The target was a VRR-NUC domain-containing protein, or possibly one domain of it.

Target sequence: MTTIKEKIPSEHHEQALFVQWFRRTYPGVLIHSIPNGGHRSKSAAVALKVEGTVAGIPDLFIPAWRLWIEMKRIKGGIVSPDQKKIIEYLKSVGYQVIVCKGFLHAKEQIEQFDVKK

Starting antibody Fv, numbered sequentially along each chain: VH: EVQLQESGPSLVKPSQTLSLTCSVTGDSVTSKGWSWIRKFPGNKLEYMGYISKYGVTVYHPSLKSRISITRDTSKNQYYLQLNSVTTEDTATYYCASLDGDVWGAGTTVTVSS VL: DIVLTQSPATLSVTPGDSVSLSCRASQSVIKFFHWYQQKSHESPRLLIKYANVRESGIPSRFSGSGSGTDFTLSINSVETEDFGMYFCQQFTWNSDTFGGGTKLEIK

Predicted complex (target, then binder):
């Protein structure tokens, strides 16, 4: 095979870019990450589950905007069944939830987001 | 199409306040953040500060004691005030969008007796 | 402040040459990094945003690479309209600084 595949940035990388951009663009507006993934031992993963982590909870929350954000890779990101259930629940209790495929998509979505209700 | 235009004096005396206006057309001044940037003789660029879409200001630490950035939503403009100027404040002043994709043409300000 | 060091200060080339411009940050800026072009008597023009994303309307001969501290702007087959000043910018954590510029001039 002569084609060199481009590396696809991880969703952690894209999330970090987005959070930095958000903090610069909206100083004073809190954005909070939810620790719900990453490499962990089985004992650490079990401890987090008993401490209240929930499979499928979105990655980021902006309290003042009542907005949850799920960050996916630029390509190949899929909303799992657990994520879909949690997203539907959050919407049913009055939050907005967006699913973004990378930093640039998230930036565009946030720039279009209407905070006034 | 978003356009930015700087206006203000071309000559200011030392110790006075430099006041510049940026007029925004094609977009609302409250739709995004807006910056002031200056270019000194010798091609050195300095980021002075910005005002967010919600009116929160962020200033370069070296200017914090004498800079003010404000806006007027009814006129769709934002402003720079720089107090106590010296000849070292002689520069071309630009307004720009926070993302850097839109710039004004720049206005040259000379600080001289 | 984070210092951006651009090299070379001047680059003399013939149209059709391919060139690389360097910008080095004194500490990591991840990808919060832009490239601008400024021609004589014009305002700066955004070329490359977030280290490697070409701005809309910028010719494909321009590309950016790097992350962290070492960044490169590449121009494949320089055209006569490309001569001018090139600046890098970083904007991390309430720090926003520009490099000293690289002048691209005709040989």
């Amino acid at each position: 095979m002569t084609t060199i595949k481009e590396k696809i940035p991880s969703e952690h990388h894209e999330q970090a870019l987005f959070v930095q951009w958000f903090r610069r663009t909206y100083p004073g507006v809190l954005i909070h990450s939810i620790p719900n993934g990453g490499h962990r031992s089985k004992s650490a993963a079990v401890a987090l589950k008993v401490e209240g982590t929930v499979a499928g909870i979105p990655d980021l929350f902006i309290p003042a905007w009542r907005l949850w954000i799920e960050m996916k890779r630029i390509k190949g990101g899929i909303v799992s069944p657990d994520q879909k259930k949690i997203i539907e629940y959050l919407k049913s209790v009055g939050y907005q939830v967006i699913v973004c495929k990378g930093f640039l998509h998230a930036k565009e979505q946030i720039e279009q987001f209407d905070v006034k209700k | 199409e978003v356009q930015l235009q700087e206006s203000g004096p071309s000559l200011v005396k030392p110790s006075q306040t430099l006041s510049l206006t940026c007029s925004v057309t094609g977009d609302s001044v409250t739709s995004k953040g807006w910056s002031w940037i200056r270019k000194f003789p010798g091609n050195k660029l300095e980021y002075m500060g910005y005002i967010s879409k919600y009116g929160v200001t962020v200033y370069h630490p070296s200017l914090k004691s004498r800079i003010s950035i404000t806006r007027d939503t009814s006129k769709n403009q934002y402003y720079l005030q720089l107090n106590s100027v010296t000849t070292e404040d002689t520069a071309t002043y630009y307004c720009a969008s926070l993302d850097g994709d839109v710039w004004g043409a720049g206005t040259t300000v000379t600080v001289s007796s | 402040d984070i210092v951006l060091t651009q090299s070379p200060a001047t680059l003399s080339v013939t149209p059709g040459d391919s060139v690389s411009l360097s910008c080095r940050a004194s500490q990591s800026v991840i990808k919060f990094f832009h490239w601008y072009q400024q021609k004589s008597h014009e305002s700066p023009r955004l070329l490359i945003k977030y280290a490697n994303v070409r701005e809309s309307g910028i010719p494909s001969r321009f590309s950016g690479s790097g992350s962290g501290t070492d960044f490169t702007l590449s121009i494949n087959s320089v055209e006569t309209e490309d001569f001018g000043m090139y600046f890098c910018q970083q904007f991390t954590w309430n720090s926003d600084t520009f490099g000293g510029g690289t002048k691209l001039e005709i040989k």

All structures and binding outcomes described here were computed, and none was measured experimentally.

The first round made the light-chain replacement Phe91→Lys in CDR-L3, where the aromatic ring had rested against target Arg24. The variant ranked far worse than the starting design, which remained the incumbent. No reliable binding arrangement emerged, probably because lysine brought a positive charge close to the positively charged arginine.

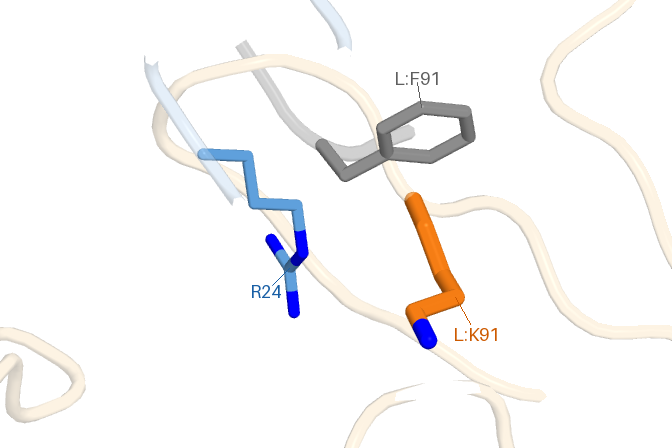
Light-chain Phe91→Lys beside target Arg24, with the old side chain in gray, the new one in orange and target residues in blue. In every panel, a dashed line is a polar contact in that particular model; the text follows the consensus of the predictions, so the two can differ.

In CDR-L2, light-chain Val53→Ser replaced a side chain that lay against target Leu104. The modelled interaction got weaker, and valine was retained. Serine only grazed Leu104, suggesting that a small polar residue covered this hydrophobic surface less well.

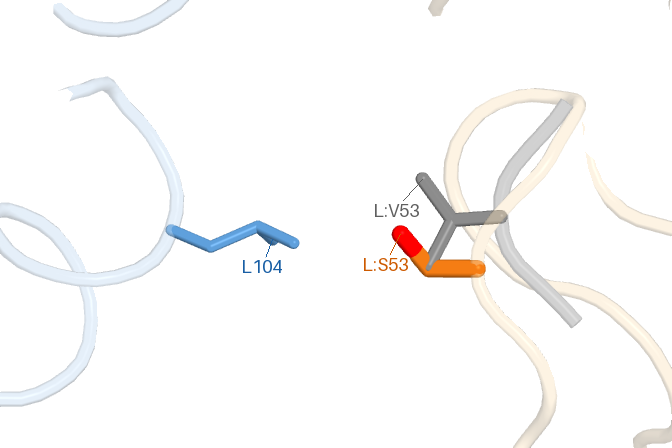
Light-chain Val53→Ser with target Leu104.

Heavy-chain Tyr50→Glu altered CDR-H2, where tyrosine both leaned on target Arg24 and hydrogen-bonded to its backbone. Predicted binding was greatly reduced, and the model could not place the variant with confidence. Although glutamate can pair with arginine, it probably could not substitute for the broad ring and the hydroxyl held at its tip.

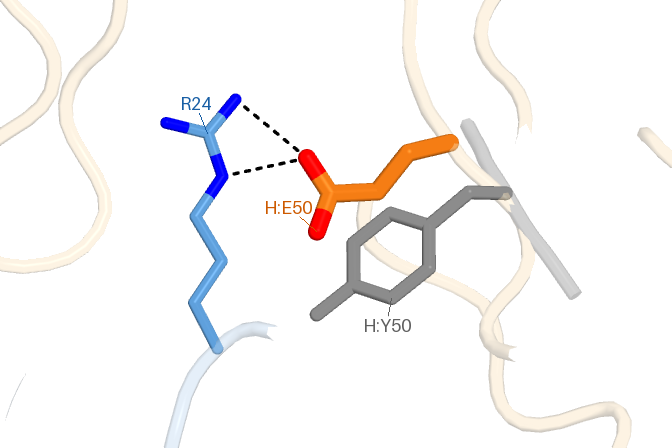
Heavy-chain Tyr50→Glu with target Arg24.

The next round returned to the valine against target Leu104, with light-chain Val53→Arg. This variant ranked far below the incumbent and had no dependable pose. Like the serine result, this suggested that the site suited a compact nonpolar residue, with a long, charged side chain harder still to accommodate.

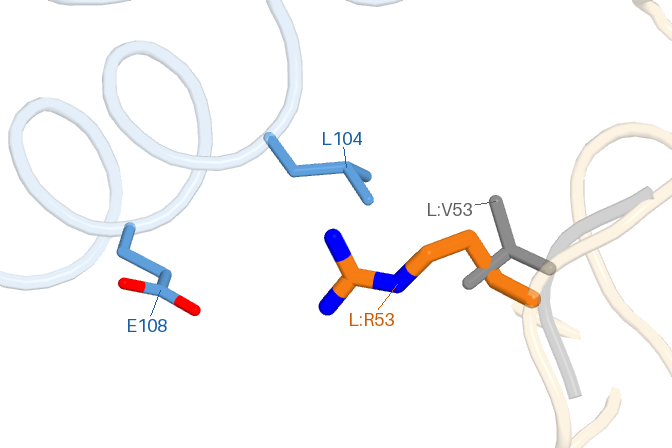
Light-chain Val53→Arg with target Leu104 and Glu108.

Light-chain Tyr50→Trp enlarged the CDR-L2 ring that contacted target Phe103 and Leu104. The replacement was predicted to destabilize the complex and was not kept. Its contacts could not be established, but the fused rings of tryptophan may have been too bulky for the space beside these helical residues.

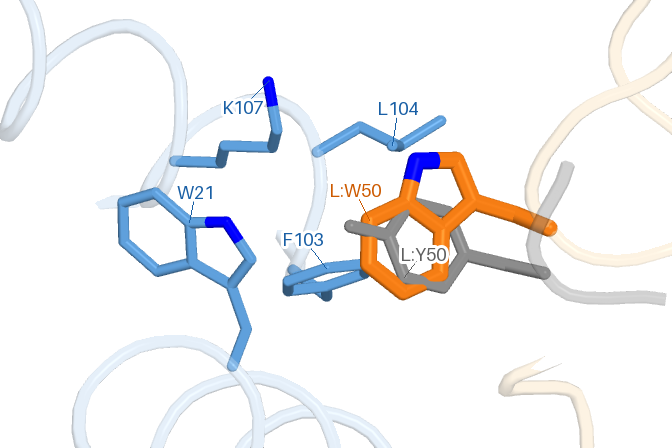
Light-chain Tyr50→Trp with target Trp21, Phe103, Leu104 and Lys107.

Light-chain Trp93→Phe reduced the CDR-L3 side chain lying along target Arg23. Predicted binding was essentially unchanged, so the incumbent stood. Phenylalanine maintained the contact with Arg23, implying that neither the extra area of tryptophan nor its ring nitrogen contributed much.

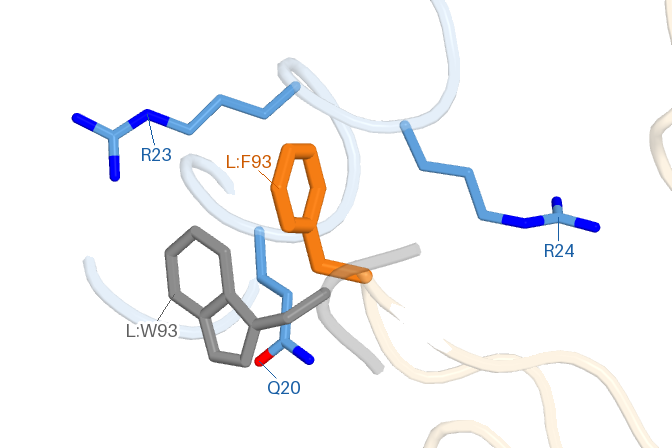
Light-chain Trp93→Phe with target Gln20, Arg23 and Arg24.

Heavy-chain Ser52→Thr added a methyl group to a CDR-H2 residue that sat against Pro27, in a target loop. The modelled interaction became much weaker, and serine stayed. The variant yielded no trustworthy pose. Threonine branches immediately beside the backbone, and even that small addition may have crowded the proline or the binder's own loop.

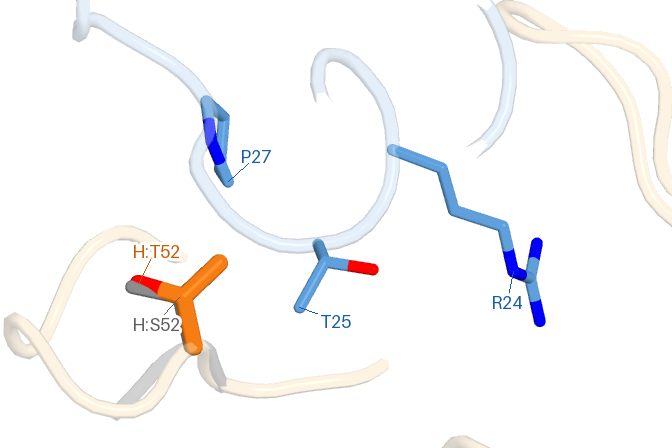
Heavy-chain Ser52→Thr, laid onto the earlier design's pose, with target Arg24, Thr25 and Pro27.

In CDR-L1, light-chain Lys31→Glu reversed the charge of a residue that had only brushed target His13 and Leu17. Predicted binding improved, and the variant became the incumbent. Glutamate formed a hydrogen bond to His13. A carboxylate is a good acceptor for a histidine ring's proton, so the gain plausibly came from turning a marginal contact into a specific polar one.

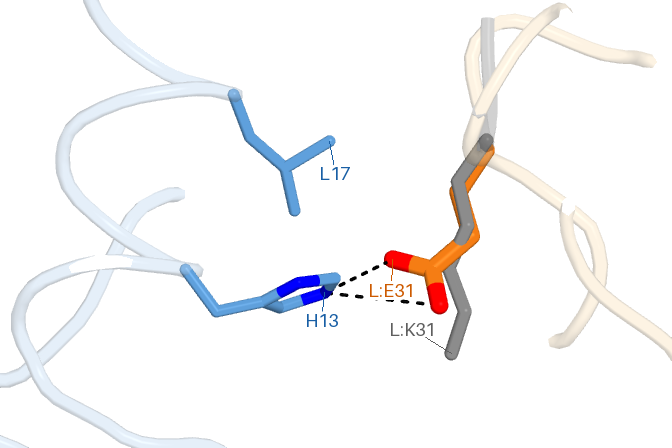
Light-chain Lys31→Glu with target His13 and Leu17.

On that background, light-chain Trp93→Glu exchanged the ring along target Arg23 for an acid. The design ranked better and was carried forward with both glutamates. Glu93 made only slight contact with Arg23 in this model, while light-chain Ile30 gained a contact with target Leu17. Favorable charge near the arginine and a small adjustment in packing could each have contributed, and the round did not separate them.

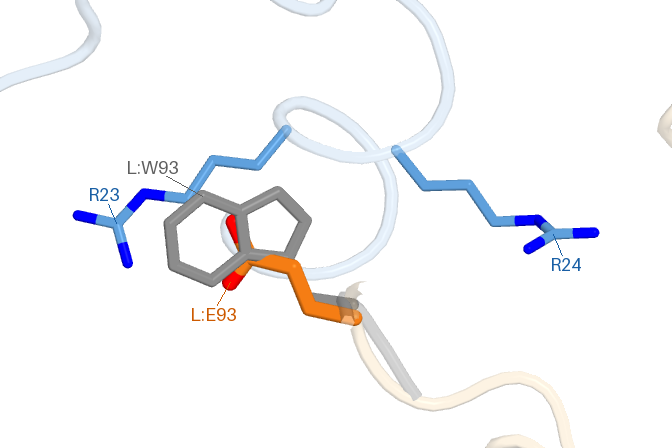
Light-chain Trp93→Glu with target Arg23 and Arg24.

Light-chain Ile30→Leu then moved the branch point of the CDR-L1 side chain touching target Leu17. The ranking hardly changed, and isoleucine was kept. Leucine had no persistent target contact. The variant also lost contacts that the incumbent made from light-chain Phe32 to target Trp21, and from light-chain Tyr50 to target Leu104 and Lys107. The contacts did not explain why these losses cost so little.

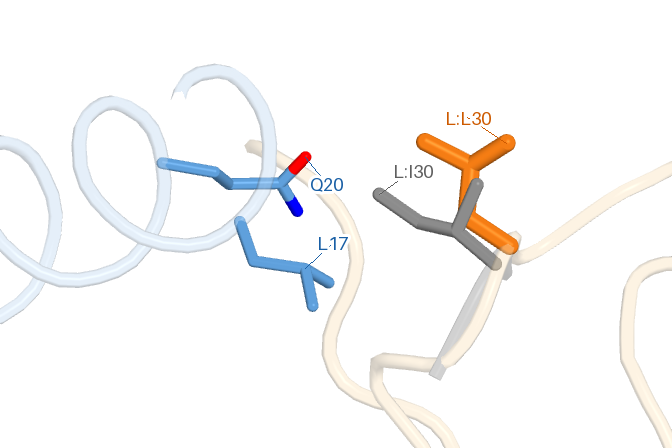
Light-chain Ile30→Leu with target Leu17 and Gln20.

Light-chain Glu31→Leu put a hydrophobic residue in place of the hydrogen-bonding partner of target His13. Predicted binding was reduced relative to the incumbent, which kept its glutamate. Leucine settled against target Leu17, but the hydrogen bond was gone and light-chain Phe32 lost touch with target Trp21. The added nonpolar contact apparently did not compensate, supporting a role for the bond to His13.

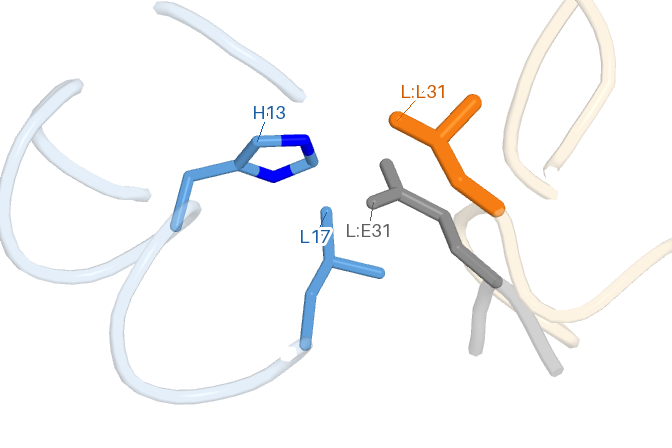
Light-chain Glu31→Leu with target His13 and Leu17.

Heavy-chain Ser52→Ala removed the hydroxyl from the residue beside target Pro27. The modelled interaction was about as strong as before, and the replacement was not adopted. Alanine still met the proline. Taken with the threonine result, this suggested that small size mattered here more than the ability to hydrogen-bond.

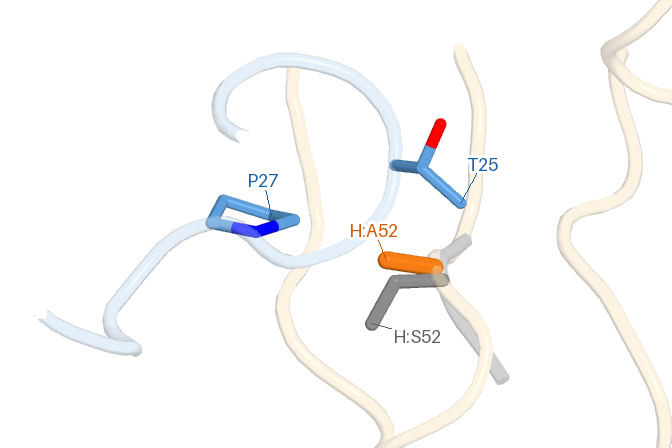
Heavy-chain Ser52→Ala with target Thr25 and Pro27.

Light-chain Tyr50→Phe likewise removed a hydroxyl, from the ring that in the incumbent contacted target Phe103, Leu104 and Lys107. The variant ranked about level, leaving tyrosine in place. Phenylalanine preserved the same contacts, so the ring itself appeared to supply the useful interaction, covering the hydrophobic residues and perhaps the aliphatic stem of the lysine.

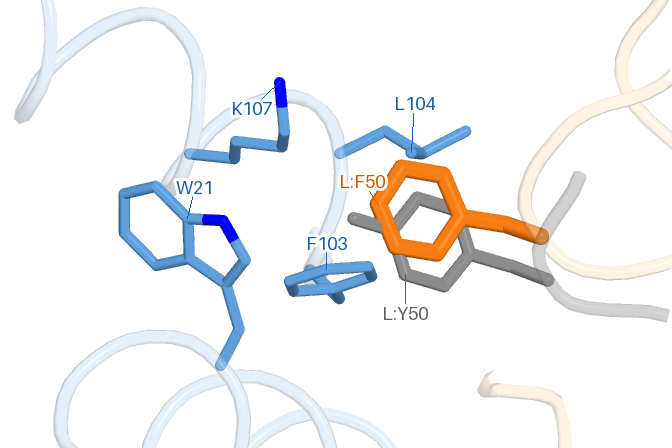
Light-chain Tyr50→Phe with target Trp21, Phe103, Leu104 and Lys107.

In CDR-H3, heavy-chain Leu98→Val shortened a side chain that abutted target Arg24. This was predicted to destabilize the complex severely, and leucine was retained. With no credible pose, the cause remained uncertain. Valine may have fallen short of the target, or its branching near the backbone may have disturbed this short loop.

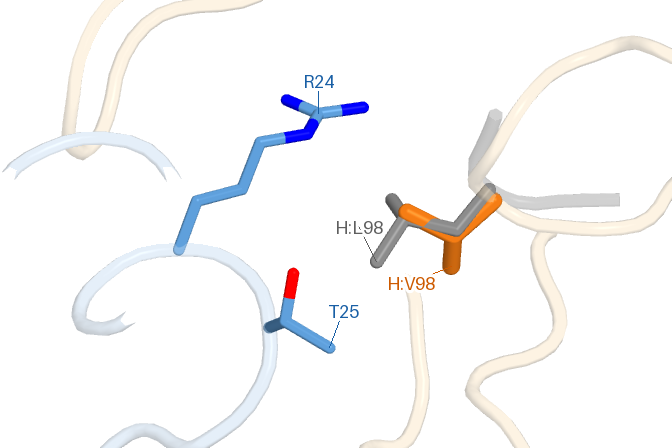
Heavy-chain Leu98→Val with target Arg24 and Thr25.

Heavy-chain Tyr50→Pro revisited the residue that lay against target Arg24 and bonded to its backbone. The design ranked far worse than the incumbent, and its position on the target was unresolved. Proline, like glutamate, lacked both the aromatic surface and the hydroxyl, which could account for either result. It may also have distorted the strand leading into CDR-H2.

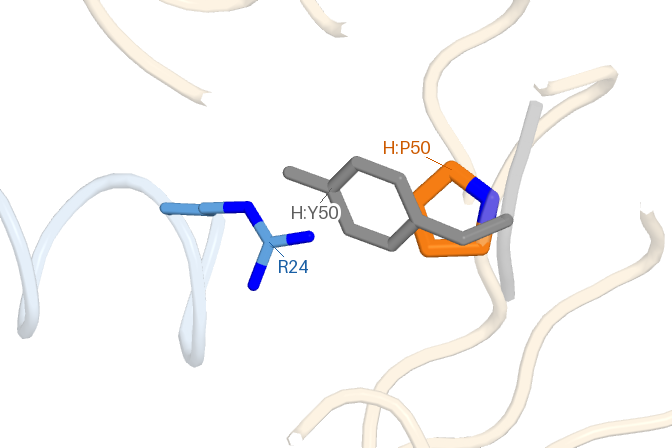
Heavy-chain Tyr50→Pro with target Arg24.

Light-chain Phe91→Gln placed a neutral polar side chain where the ring met target Arg24. Predicted binding stayed much the same, and phenylalanine remained. Glutamine also lay against Arg24, and heavy-chain Leu98 regained a contact with target Thr25 that it had made in the starting design. An aromatic ring thus seemed dispensable, making charge the likelier explanation for the earlier lysine result.

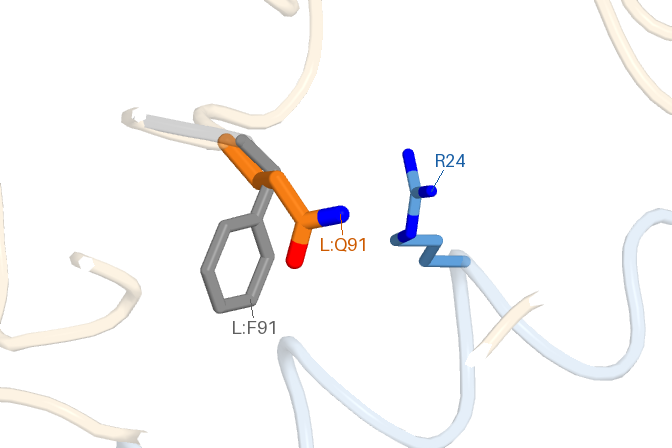
Light-chain Phe91→Gln with target Arg24.

Light-chain Tyr50→Thr substituted a short, branched residue for the ring spanning target Phe103, Leu104 and Lys107. The modelled interaction weakened sharply, and the incumbent was retained. No well-defined complex was obtained. Threonine was probably too small to cover the patch, so the replacements at this position together pointed to a single aromatic ring as the best fit among those tried.

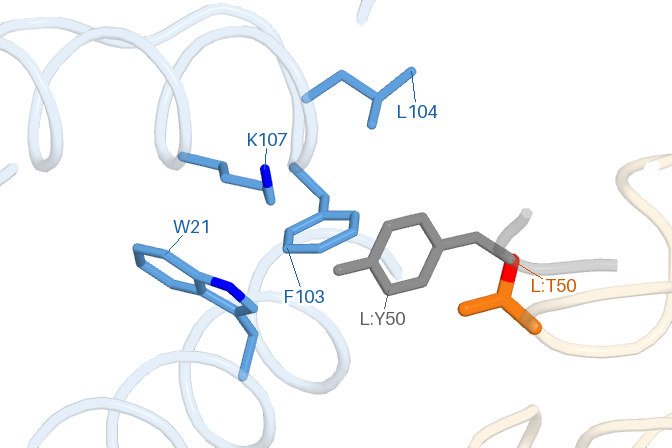
Light-chain Tyr50→Thr with target Trp21, Phe103, Leu104 and Lys107.

Light-chain Phe32→Leu changed the CDR-L1 residue contacting target Leu17, Gln20 and Trp21. The replacement was predicted to stabilize the complex and gave a new incumbent. Leucine kept the contacts with Leu17 and Gln20 but not Trp21. Elsewhere, heavy-chain Leu98 reached target Thr25 and light-chain Glu31 reached target Leu17, while light-chain Val53 lost its contact with target Leu104. The smaller side chain may have let the binder seat differently against the helix, although this mixture of gains and losses did not identify a single cause.

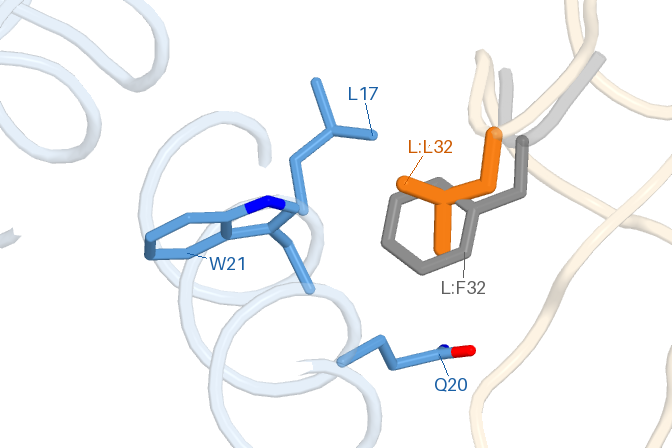
Light-chain Phe32→Leu with target Leu17, Gln20 and Trp21.

This was the best design overall, carrying the light-chain replacements Lys31→Glu, Phe32→Leu and Trp93→Glu with an unaltered heavy chain. It ranked far better than the starting design, and its interface was predicted with confidence. In this model, light-chain Glu93 both lay against target Arg23 and formed a salt bridge with it.

Final design: VH: EVQLQESGPSLVKPSQTLSLTCSVTGDSVTSKGWSWIRKFPGNKLEYMGYISKYGVTVYHPSLKSRISITRDTSKNQYYLQLNSVTTEDTATYYCASLDGDVWGAGTTVTVSS VL: DIVLTQSPATLSVTPGDSVSLSCRASQSVIELFHWYQQKSHESPRLLIKYANVRESGIPSRFSGSGSGTDFTLSINSVETEDFGMYFCQQFTENSDTFGGGTKLEIK

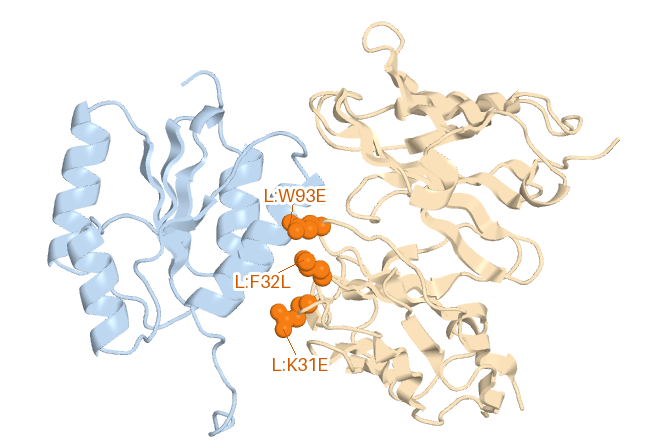
The whole final complex, with the target in pale blue, the binder in pale orange and the side chains that differ from the start as orange spheres.

Taken together, the predictions favored a binder organized around target Arg24. That residue was held by hydrogen bonds from heavy-chain Tyr47 and Tyr50, a salt bridge from light-chain Asp96, and packing from heavy-chain Tyr50 and Leu98 and light-chain Phe91. Tyrosine at heavy-chain 50 and leucine at heavy-chain 98 were preferred to the alternatives tried, whereas light-chain 91 accepted either phenylalanine or neutral glutamine. Along the same target helix, the models favored glutamate at light-chain 31 for His13, glutamate at light-chain 93 for Arg23, and leucine over phenylalanine at light-chain 32 for Leu17 and Gln20.

The target patch around Phe103 and Leu104 called for tyrosine or phenylalanine at light-chain 50. Valine was preferred at light-chain 53, though its contact did not persist in the final model. Target Pro27 suited serine or alanine at heavy-chain 52. Other contacts were present but never varied: heavy-chain Lys53, Tyr54, Val56 and Val58 covered target Tyr26, Pro27 and Trp65, and heavy-chain Asp99 paired with target Lys107 while lying near the like-charged Glu111.

The predictions disfavored lysine at light-chain 31 or 91, leucine at light-chain 31, and serine or arginine at light-chain 53. They also argued against losing the heavy-chain Tyr50 ring, using a much larger or smaller residue at light-chain 50, and introducing branching next to the backbone at heavy-chain 52 or 98.